# Pairing a minibinder with an extended strand of a Pseudomonas fimbrial protein

An extended stretch of polypeptide offers no deep pocket to fill. Its backbone amides and carbonyls need hydrogen-bond partners, while its side chains can place hydrocarbon directly beside charge. A binder must satisfy both. The target here is a fimbrial protein from Pseudomonas, and the binder is an 87-residue miniprotein. All structures and outcomes described are predictions from models, and none has been checked in the laboratory.

Target sequence: MTRMRRFLLATLLTCAGSVQAVEPKVVTIKGVVYAAIPCVINDNKPITAAFGDVLIAAIDGHYKTITLNYTLDCARSASRELQMQVRGNSAGFDPASLQVQGFDNLGIALTKDGTPLAINTWSDFDTDKQPLLQAVLVKSNAGEVKAGSFSAGATLMVDYR

Starting binder sequence: MKVVIGYEDEELGYSDELEIEYDEDLIPYGPSEFEVELEISEKAADRLVRKIQEYFASRGLAARVLVEDEDGNEKEYPPLKNALRNR

Computed backbone of the complex, before any changes:
């Protein structure tokens, strides 16, 4: 049992390095583990909406405003304070609006609880009140909007603030 | 649930394992907490925390971590980014 002093001293000498790099401390690591995604959006199903038949001449940013029907289940959320974003391709004539595929002069503007919601921009909400999301067509005055079927796609994202 | 996470302390020249206990079955209903105590160098603790957060991220979970040393100094580690892609 005489080896302890000699080996311990030699071991301590061979552990010499930078004071910070070789100095151990007792630490406590505390963690809070929670769902990385705070809500289940629309039961993991696509959110779909249709404007129906649209008179191009009537497009004024209010004509045929539609409500997006969707659900949020945020029971797993670690916080009431959330944010949402609609991600998609911006319309060239209006960066806050969603591009309609194949239409340079047609876009979709969104509102959240009656307030403009720019795409690709986080907007705050609270878990106890699901925001009312609405969509409306907007058009550029720089040219004519062609007739035809149209569509657009985007991604609704939810995150902690 | 018990999770064993292996780590290396390159500054002190050893390898060890950390055991974490958390309640994964409660996660759909709210956060779960864990607390562990160990002796480790500061740089190895940083690497270990990253490894812990990466483990939870692989399971679709976020971990906020706080490291407190014996002198009362604290270091906060926000959760890893890119955990969220919903539609």
């Amino acid at each position: 049992m005489t080896r302890m002093r000699r080996f311990l001293l030699a071991t301590l000498l061979t552990c010499a390095g930078s004071v910070q790099a070789v100095e151990p401390k007792v630490v406590t690591i505390k963690g809070v583990v929670y769902a990385a995604i705070p809500c289940v959006i629309n039961d993991n199903k696509p959110i779909t909406a249709a404007f129906g038949d649209v008179l191009i001449a009537a497009i004024d940013g209010h004509y045929k405003t539609i409500t997006l029907n969707y659900t949020l289940d945020c029971a797993r959320s670690a916080s009431r304070e959330l944010q949402m974003q609609v991600r998609g391709n911006s319309a060239g004539f209006d960066p806050a609006s969603l591009q309609v595929q194949g239409f340079d002069n047609l876009g979709i503007a969104l509102t959240k609880d009656g307030t403009p919601l720019a795409i690709n921009t986080w907007s705050d909400f609270d878990t106890d009140k699901q925001p009312l999301l609405q969509a409306v067509l907007v058009k550029s005055n720089a040219g004519e909007v062609k007739a035809g079927s149209f569509s657009a796609g985007a991604t609704l994202m939810v995150d902690y603030r | 649930m018990k999770v064993v996470i292996g780590y290396e302390d390159e500054e002190l020249g050893y390898s060890d394992e950390l055991e974490i206990e958390y309640d994964e079955d409660l996660i759909p209903y709210g956060p779960s907490e864990f607390e562990v105590e160990l002796e480790i160098s500061e740089k190895a603790a940083d690497r270990l925390v990253r490894k812990i957060q990466e483990y939870f991220a692989s399971r679709g979970l976020a971990a906020r971590v706080l490291v407190e040393d014996e002198d009362g100094n604290e270091k906060e580690y926000p959760p890893l980014k890119n955990a969220l892609r919903n539609r």

In the starting model, the binder's third and fourth strands flank the target segment from Lys25 to Ala36 and pair with its backbone. Binder Phe34, Phe56 and Leu61 gather around target Val33, while Glu68 forms a salt bridge with target Lys30. Every mutation below is in the binder, and each mutant is compared with the baseline, the best design up to that point.

## The flanking loops and the fourth strand

Mutating leucine 12 to glutamate and isoleucine 27 to glycine leaves predicted binding about the same. Glu12, in a loop, keeps the leucine's contact with target Pro24 but lets go of Val22. In the first helix, Gly27 gives up packing against target Val33, Tyr34 and Ala35. Neighboring Leu26 takes over the latter two, which may compensate. The starting design remains the baseline.

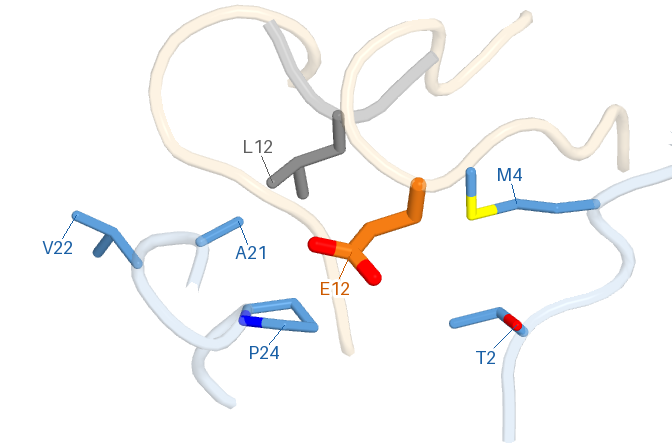
Leucine 12 to glutamate near target Val22 and Pro24, with the old side chain gray, the new one orange and target residues blue. The close-ups each come from a single predicted structure, whose polar contacts are dashed; the description keeps to bonds found in a majority of the models.

The combination of glycine 60 to tyrosine and alanine 63 to glutamate is computed to be unfavorable. Tyr60 retains its loop's backbone bond to target Ala36. In the fourth strand, Ala63 only grazes target Val32 and Val33, whereas Glu63 presses against Val33. A carboxylate beside hydrocarbon may be costly, though losing glycine's flexibility could also matter.

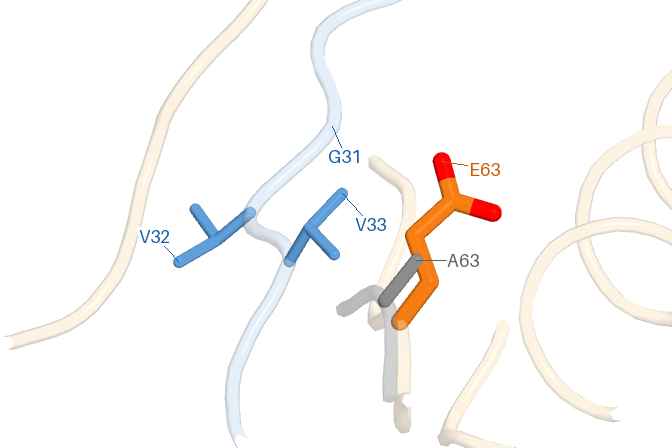
Alanine 63 to glutamate, with target Gly31, Val32 and Val33.

Arginine 64 to glutamate, together with proline 79 to leucine, is computed to be roughly neutral. Position 64 keeps its backbone bond to target Val32, exchanging packing on that valine for packing and a hydrogen bond with Tyr34. Loop residue 79 only brushes Tyr34 in either form. The charge reversal appears tolerated, but neither mutation is kept.

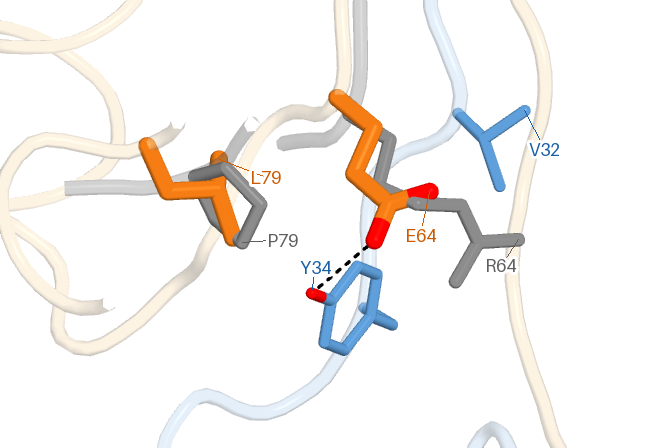
Arginine 64 to glutamate and proline 79 to leucine, with target Val32 and Tyr34.

## Along the paired strands

The mutant carrying glutamate 37 to aspartate and alanine 62 to asparagine is a better predicted binder. In the third strand, Glu37 lies against target Val26, while the shorter Asp37 hydrogen-bonds to Thr28, whose hydroxyl is a natural partner for a carboxylate. Asn62 preserves the alanine's backbone bond to target Tyr34 and its packing on Tyr34 and Ala36. The new hydrogen bond is a plausible explanation, although the mutations are not separated. Both enter the baseline.

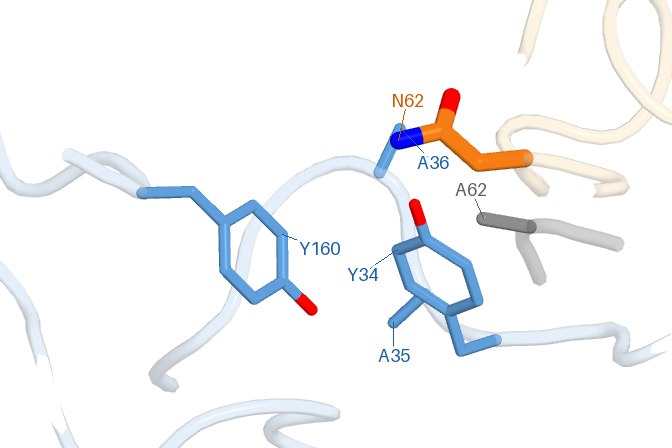
Alanine 62 to asparagine, with target Tyr34, Ala35, Ala36 and Tyr160.

Changing glutamate 17 to isoleucine and serine 32 to tyrosine gives a poorer predicted binder. Position 17, in the second strand, has no lasting target contact in either form. Tyr32 keeps the serine's backbone bond to target Val33 and adds packing against it. The contacts do not explain the loss, though the ring may be too bulky here.

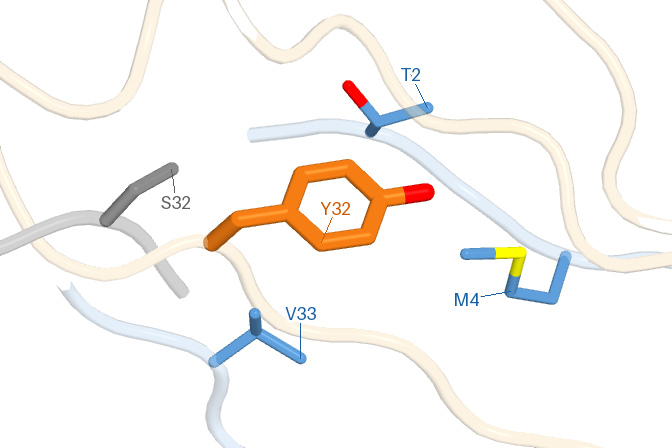
Serine 32 to tyrosine, with target Thr2, Met4 and Val33.

Glutamate 11 to aspartate with asparagine 62 to proline is computed to be strongly unfavorable. Loop residue 11 still rests on target Val22. Pro62 keeps a backbone bond to target Tyr34, but trades Ala36 for Ala78 and Tyr160 as the binder shifts. Backbone bonds from binder Pro28 to target Arg76 and from Gly60 to Ala36 disappear. Proline's constrained ring probably distorts the start of the fourth strand.

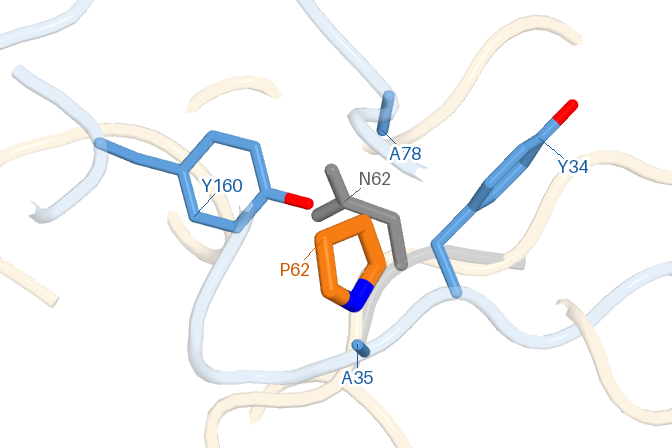
Asparagine 62 to proline, with the old binder laid onto the new pose beside target Tyr34, Ala35, Ala78 and Tyr160.

A mutant with proline 31 to glycine and aspartate 37 to glutamate is a poorer predicted binder. Pro31, in the loop before the third strand, nestles against target Tyr34 and Ala78, and glycine keeps only glancing contacts. Glu37 returns to target Val26 and forfeits the bond to Thr28. Either loss could be responsible, and packing recovered elsewhere does not make up the difference.

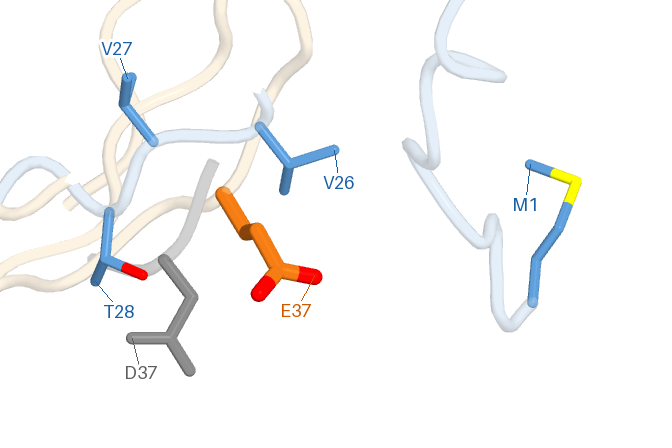
Aspartate 37 to glutamate, with target Val26, Val27 and Thr28.

Pairing tyrosine 14 to methionine with alanine 63 to glutamate is computed to be unfavorable. Tyr14, in the second strand, has only a faint contact with target Arg6, which methionine loses. Glu63 again meets target Val33. Its presence in two poorer mutants with different partners strengthens the inference that this hydrophobic spot disfavors a carboxylate.

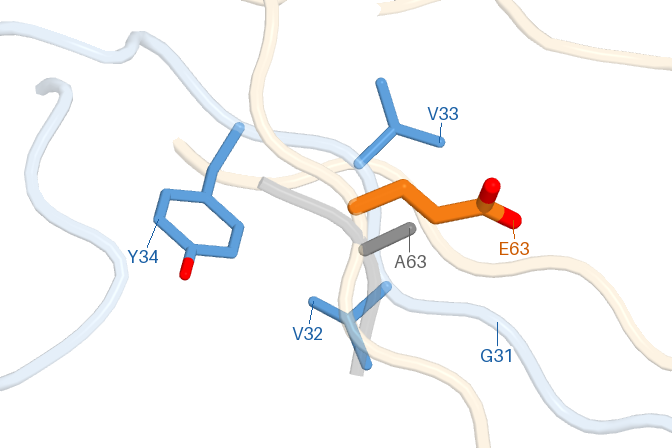
Alanine 63 to glutamate, with target Gly31 through Tyr34.

## The target's amino terminus and nearby loops

Glutamate 33 to glutamine with leucine 38 to glutamine is computed to be favorable. Position 33 remains in marginal contact with target Gly31 and Val32. Gln38 keeps the backbone bond to target Val27 but replaces the leucine's packing on Val27 and Ile29 with a hydrogen bond to Arg3. Meanwhile, binder Gly13 pairs with the backbone of target Leu8, and Tyr14 settles against Arg5 and Phe7. A polar residue at 38 may suit this arginine-rich terminus, though neither mutation is isolated. Both join the baseline.

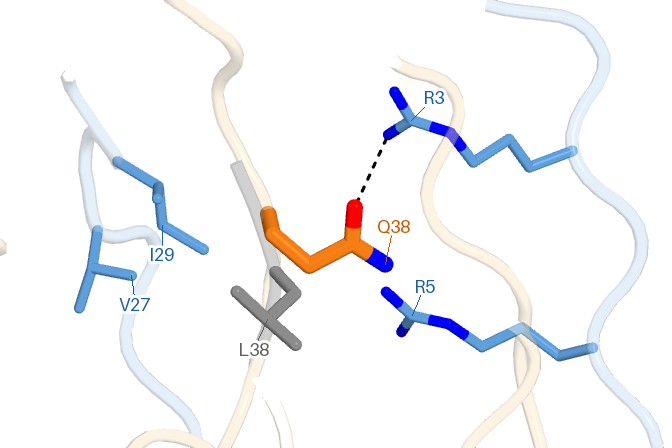
Leucine 38 to glutamine, with target Arg3, Arg5, Val27 and Ile29.

Proline 31 to serine, combined with glutamate 70 to aspartate, yields a poorer predicted binder. Like glycine, serine fails to reproduce the proline's packing on target Tyr34 and Ala78, and adjacent Gly30 loses its backbone bond to target Ala75. The shorter Asp70, in a loop, scarcely reaches target Val26, against which Glu70 rests. Proline may both fill space and hold its loop in shape.

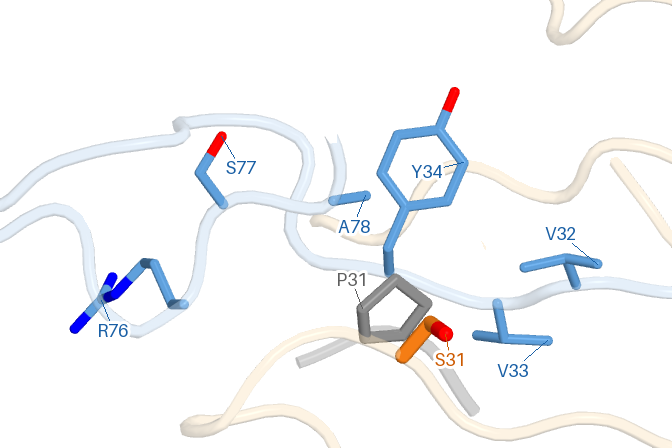
Proline 31 to serine, with target Val32 through Tyr34 and Arg76 through Ala78.

Tyrosine 14 to glutamine and arginine 64 to glutamine together make no clear difference to predicted binding. Gln14 abandons target Arg5 and Phe7, and the neighboring backbone bonds to Arg6 and Leu8 vanish. Gln64 sheds packing on target Val32 and Tyr34 but keeps its backbone bond to Val32. These lost contacts seem dispensable, unless new packing of binder Leu18 on target Ile29 offsets them. The baseline stands.

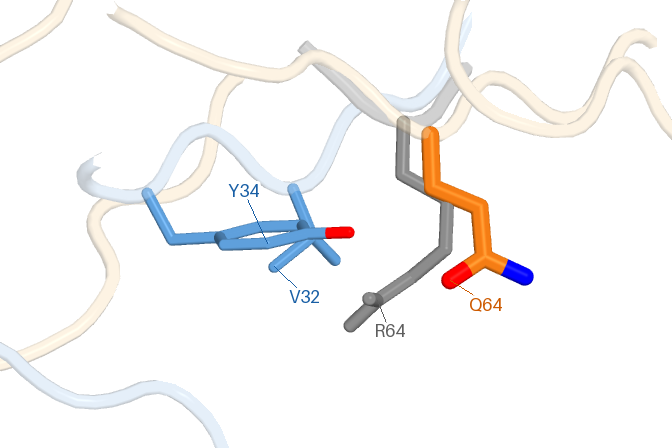
Arginine 64 to glutamine, with target Val32 and Tyr34.

Glycine 13 to aspartate with glutamine 38 to glutamate is also computed to be about neutral. Asp13 loses the backbone bond to target Leu8, and nearby interactions with Arg6 and Phe7 go too. Glu38 remains paired with target Val27 but makes no hydrogen bond to Arg3, so that particular bond appears inessential. Neither mutation is carried forward.

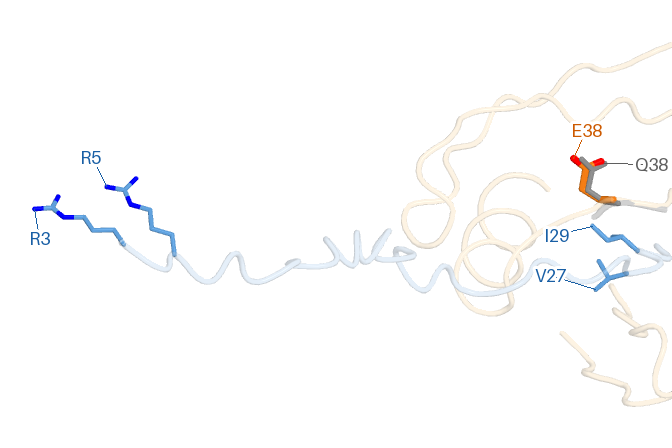
Glutamine 38 to glutamate, with target Arg3, Arg5, Val27 and Ile29.

The mutant with tyrosine 14 to phenylalanine and tyrosine 29 to proline is a poorer predicted binder. Phe14 leaves target Arg5 and Phe7, and the adjacent backbone pairing breaks. Position 29 only skims the target loop around Arg76, before and after. Since the Gln14 mutant loses similar contacts without penalty, the likelier cause is proline disturbing the binder's first helix.

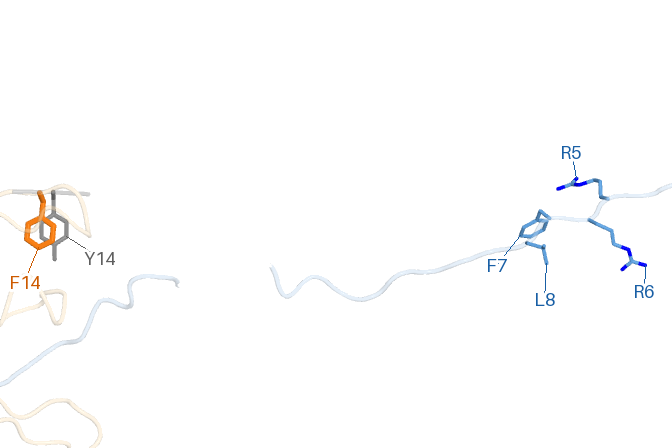
Tyrosine 14 to phenylalanine, with target Arg5 through Leu8.

Predicted binding is essentially unchanged by glutamate 8 to glycine and arginine 85 to glutamine. The first-strand glutamate's contact with target Leu8 disappears, as does the salt bridge from Arg85, in the binder's tail, to target Asp159. Such peripheral ion pairs may contribute little because water competes for both charges. The baseline is retained.

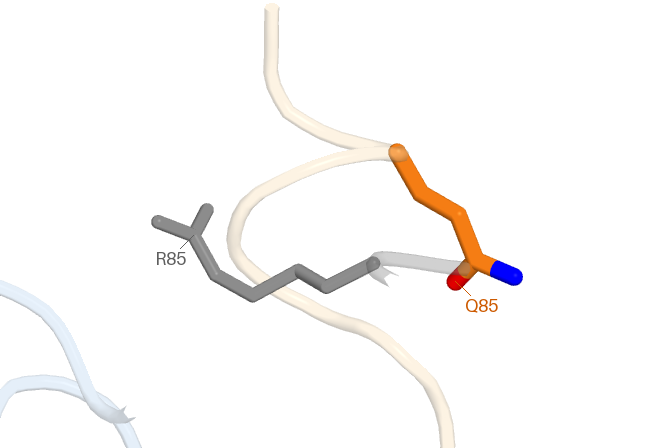
Arginine 85 to glutamine, with the old binder laid onto the new pose and no target residue close enough to draw.

## Around Val33 and the third strand

Serine 32 to valine together with alanine 63 to leucine is computed to be favorable. Val32 maintains the backbone bond to target Val33, and its branched side chain is well suited to a strand. Leu63 packs against target Gly31 and Val32, where alanine makes only slight contact. Unlike glutamate, it plausibly covers this nonpolar surface without burying a charge. The credit cannot be divided, and both mutations enter the baseline.

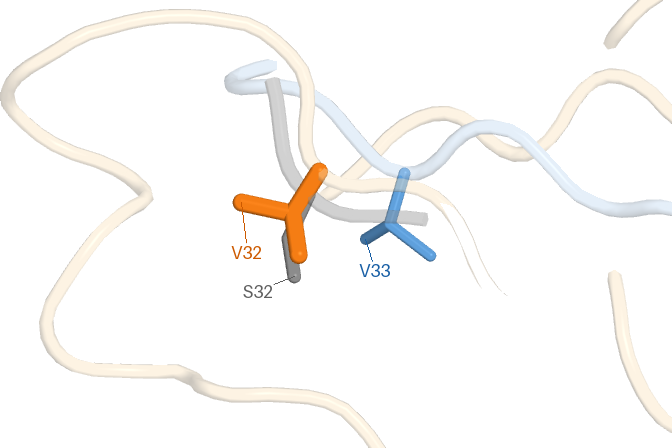
Serine 32 to valine, with target Val33.

Proline 31 to histidine with glutamine 38 to tryptophan makes a much poorer predicted binder. No reliable bound arrangement emerges, so the new contacts cannot be described. The mutations remove the proline that packs on target Tyr34 and Ala78 and the glutamine that bonds to Arg3. Crowding by either new ring is possible but unproven.

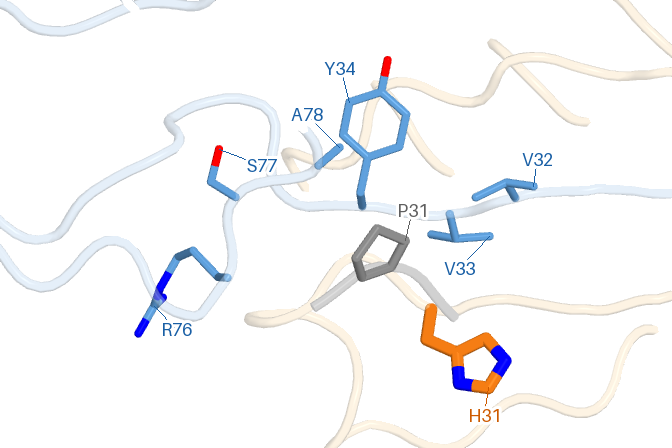
Proline 31 to histidine, with the mutant laid onto the earlier design's pose near target Val32 through Tyr34 and Arg76 through Ala78.

Phenylalanine 34 to proline with glutamate 39 to glutamine is computed to be highly unfavorable. Pro34 loses the backbone bond to target Gly31 and the packing on Gly31 and Val33, touching Ile29 instead. Gln39 gives up the salt bridge to target Arg5 and lies against Pro24 and Lys25. The binder shifts, and its Val32 now pairs with target Gly31. Proline lacks an amide hydrogen, which probably forces the strand out of register.

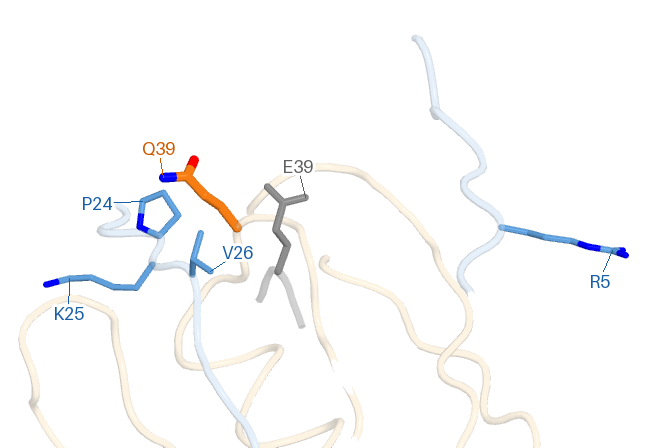
Glutamate 39 to glutamine, with target Arg5, Pro24, Lys25 and Val26.

## What the target asks of a binder

The best design overall carries Val32, Gln33, Asp37, Gln38, Asn62 and Leu63. It is a far better predicted binder than the starting design, with a confidently modelled interface.

Final binder sequence: MKVVIGYEDEELGYSDELEIEYDEDLIPYGPVQFEVDQEISEKAADRLVRKIQEYFASRGLNLRVLVEDEDGNEKEYPPLKNALRNR

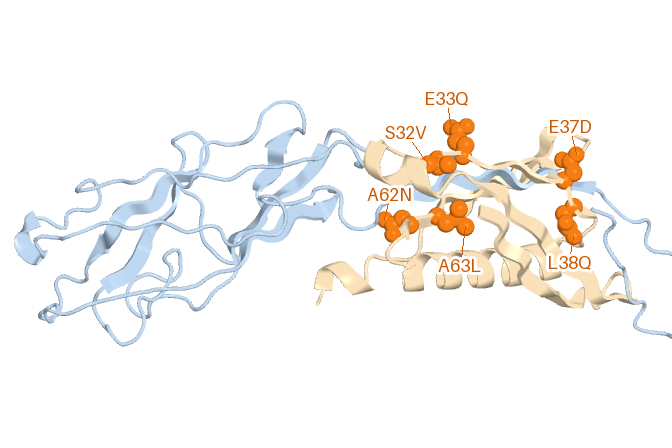
The final complex, with the target pale blue, the binder pale orange and side chains that differ from the start as orange spheres.

The predictions favor uninterrupted backbone pairing on both sides of target Lys25 to Ala36, carried by binder positions 32 to 40 and 60 to 68. Around target Gly31 to Val33, they favor nonpolar side chains: Val32, Phe34 and Leu63, supported by Phe56 and Leu61. Proline is preferred at 31, against target Tyr34 and Ala78, and either alanine or asparagine fits at 62. Further along, they favor Asp37 facing target Thr28 and a polar glutamine or glutamate at 38. Acidic residues at 39 and 68 complement target Arg5 and Lys30, although their separate value is untested.

Position 64 tolerates varied polar side chains, and the contacts made by residues 8, 13, 14 and 85 appear optional. The predictions discourage proline at 29, 34 or 62, glutamate at 63, large rings at 32 or 38, and replacement of Pro31. Because every mutant carries two mutations, these preferences remain inferences, firmest where the same position gives a consistent result with different partners.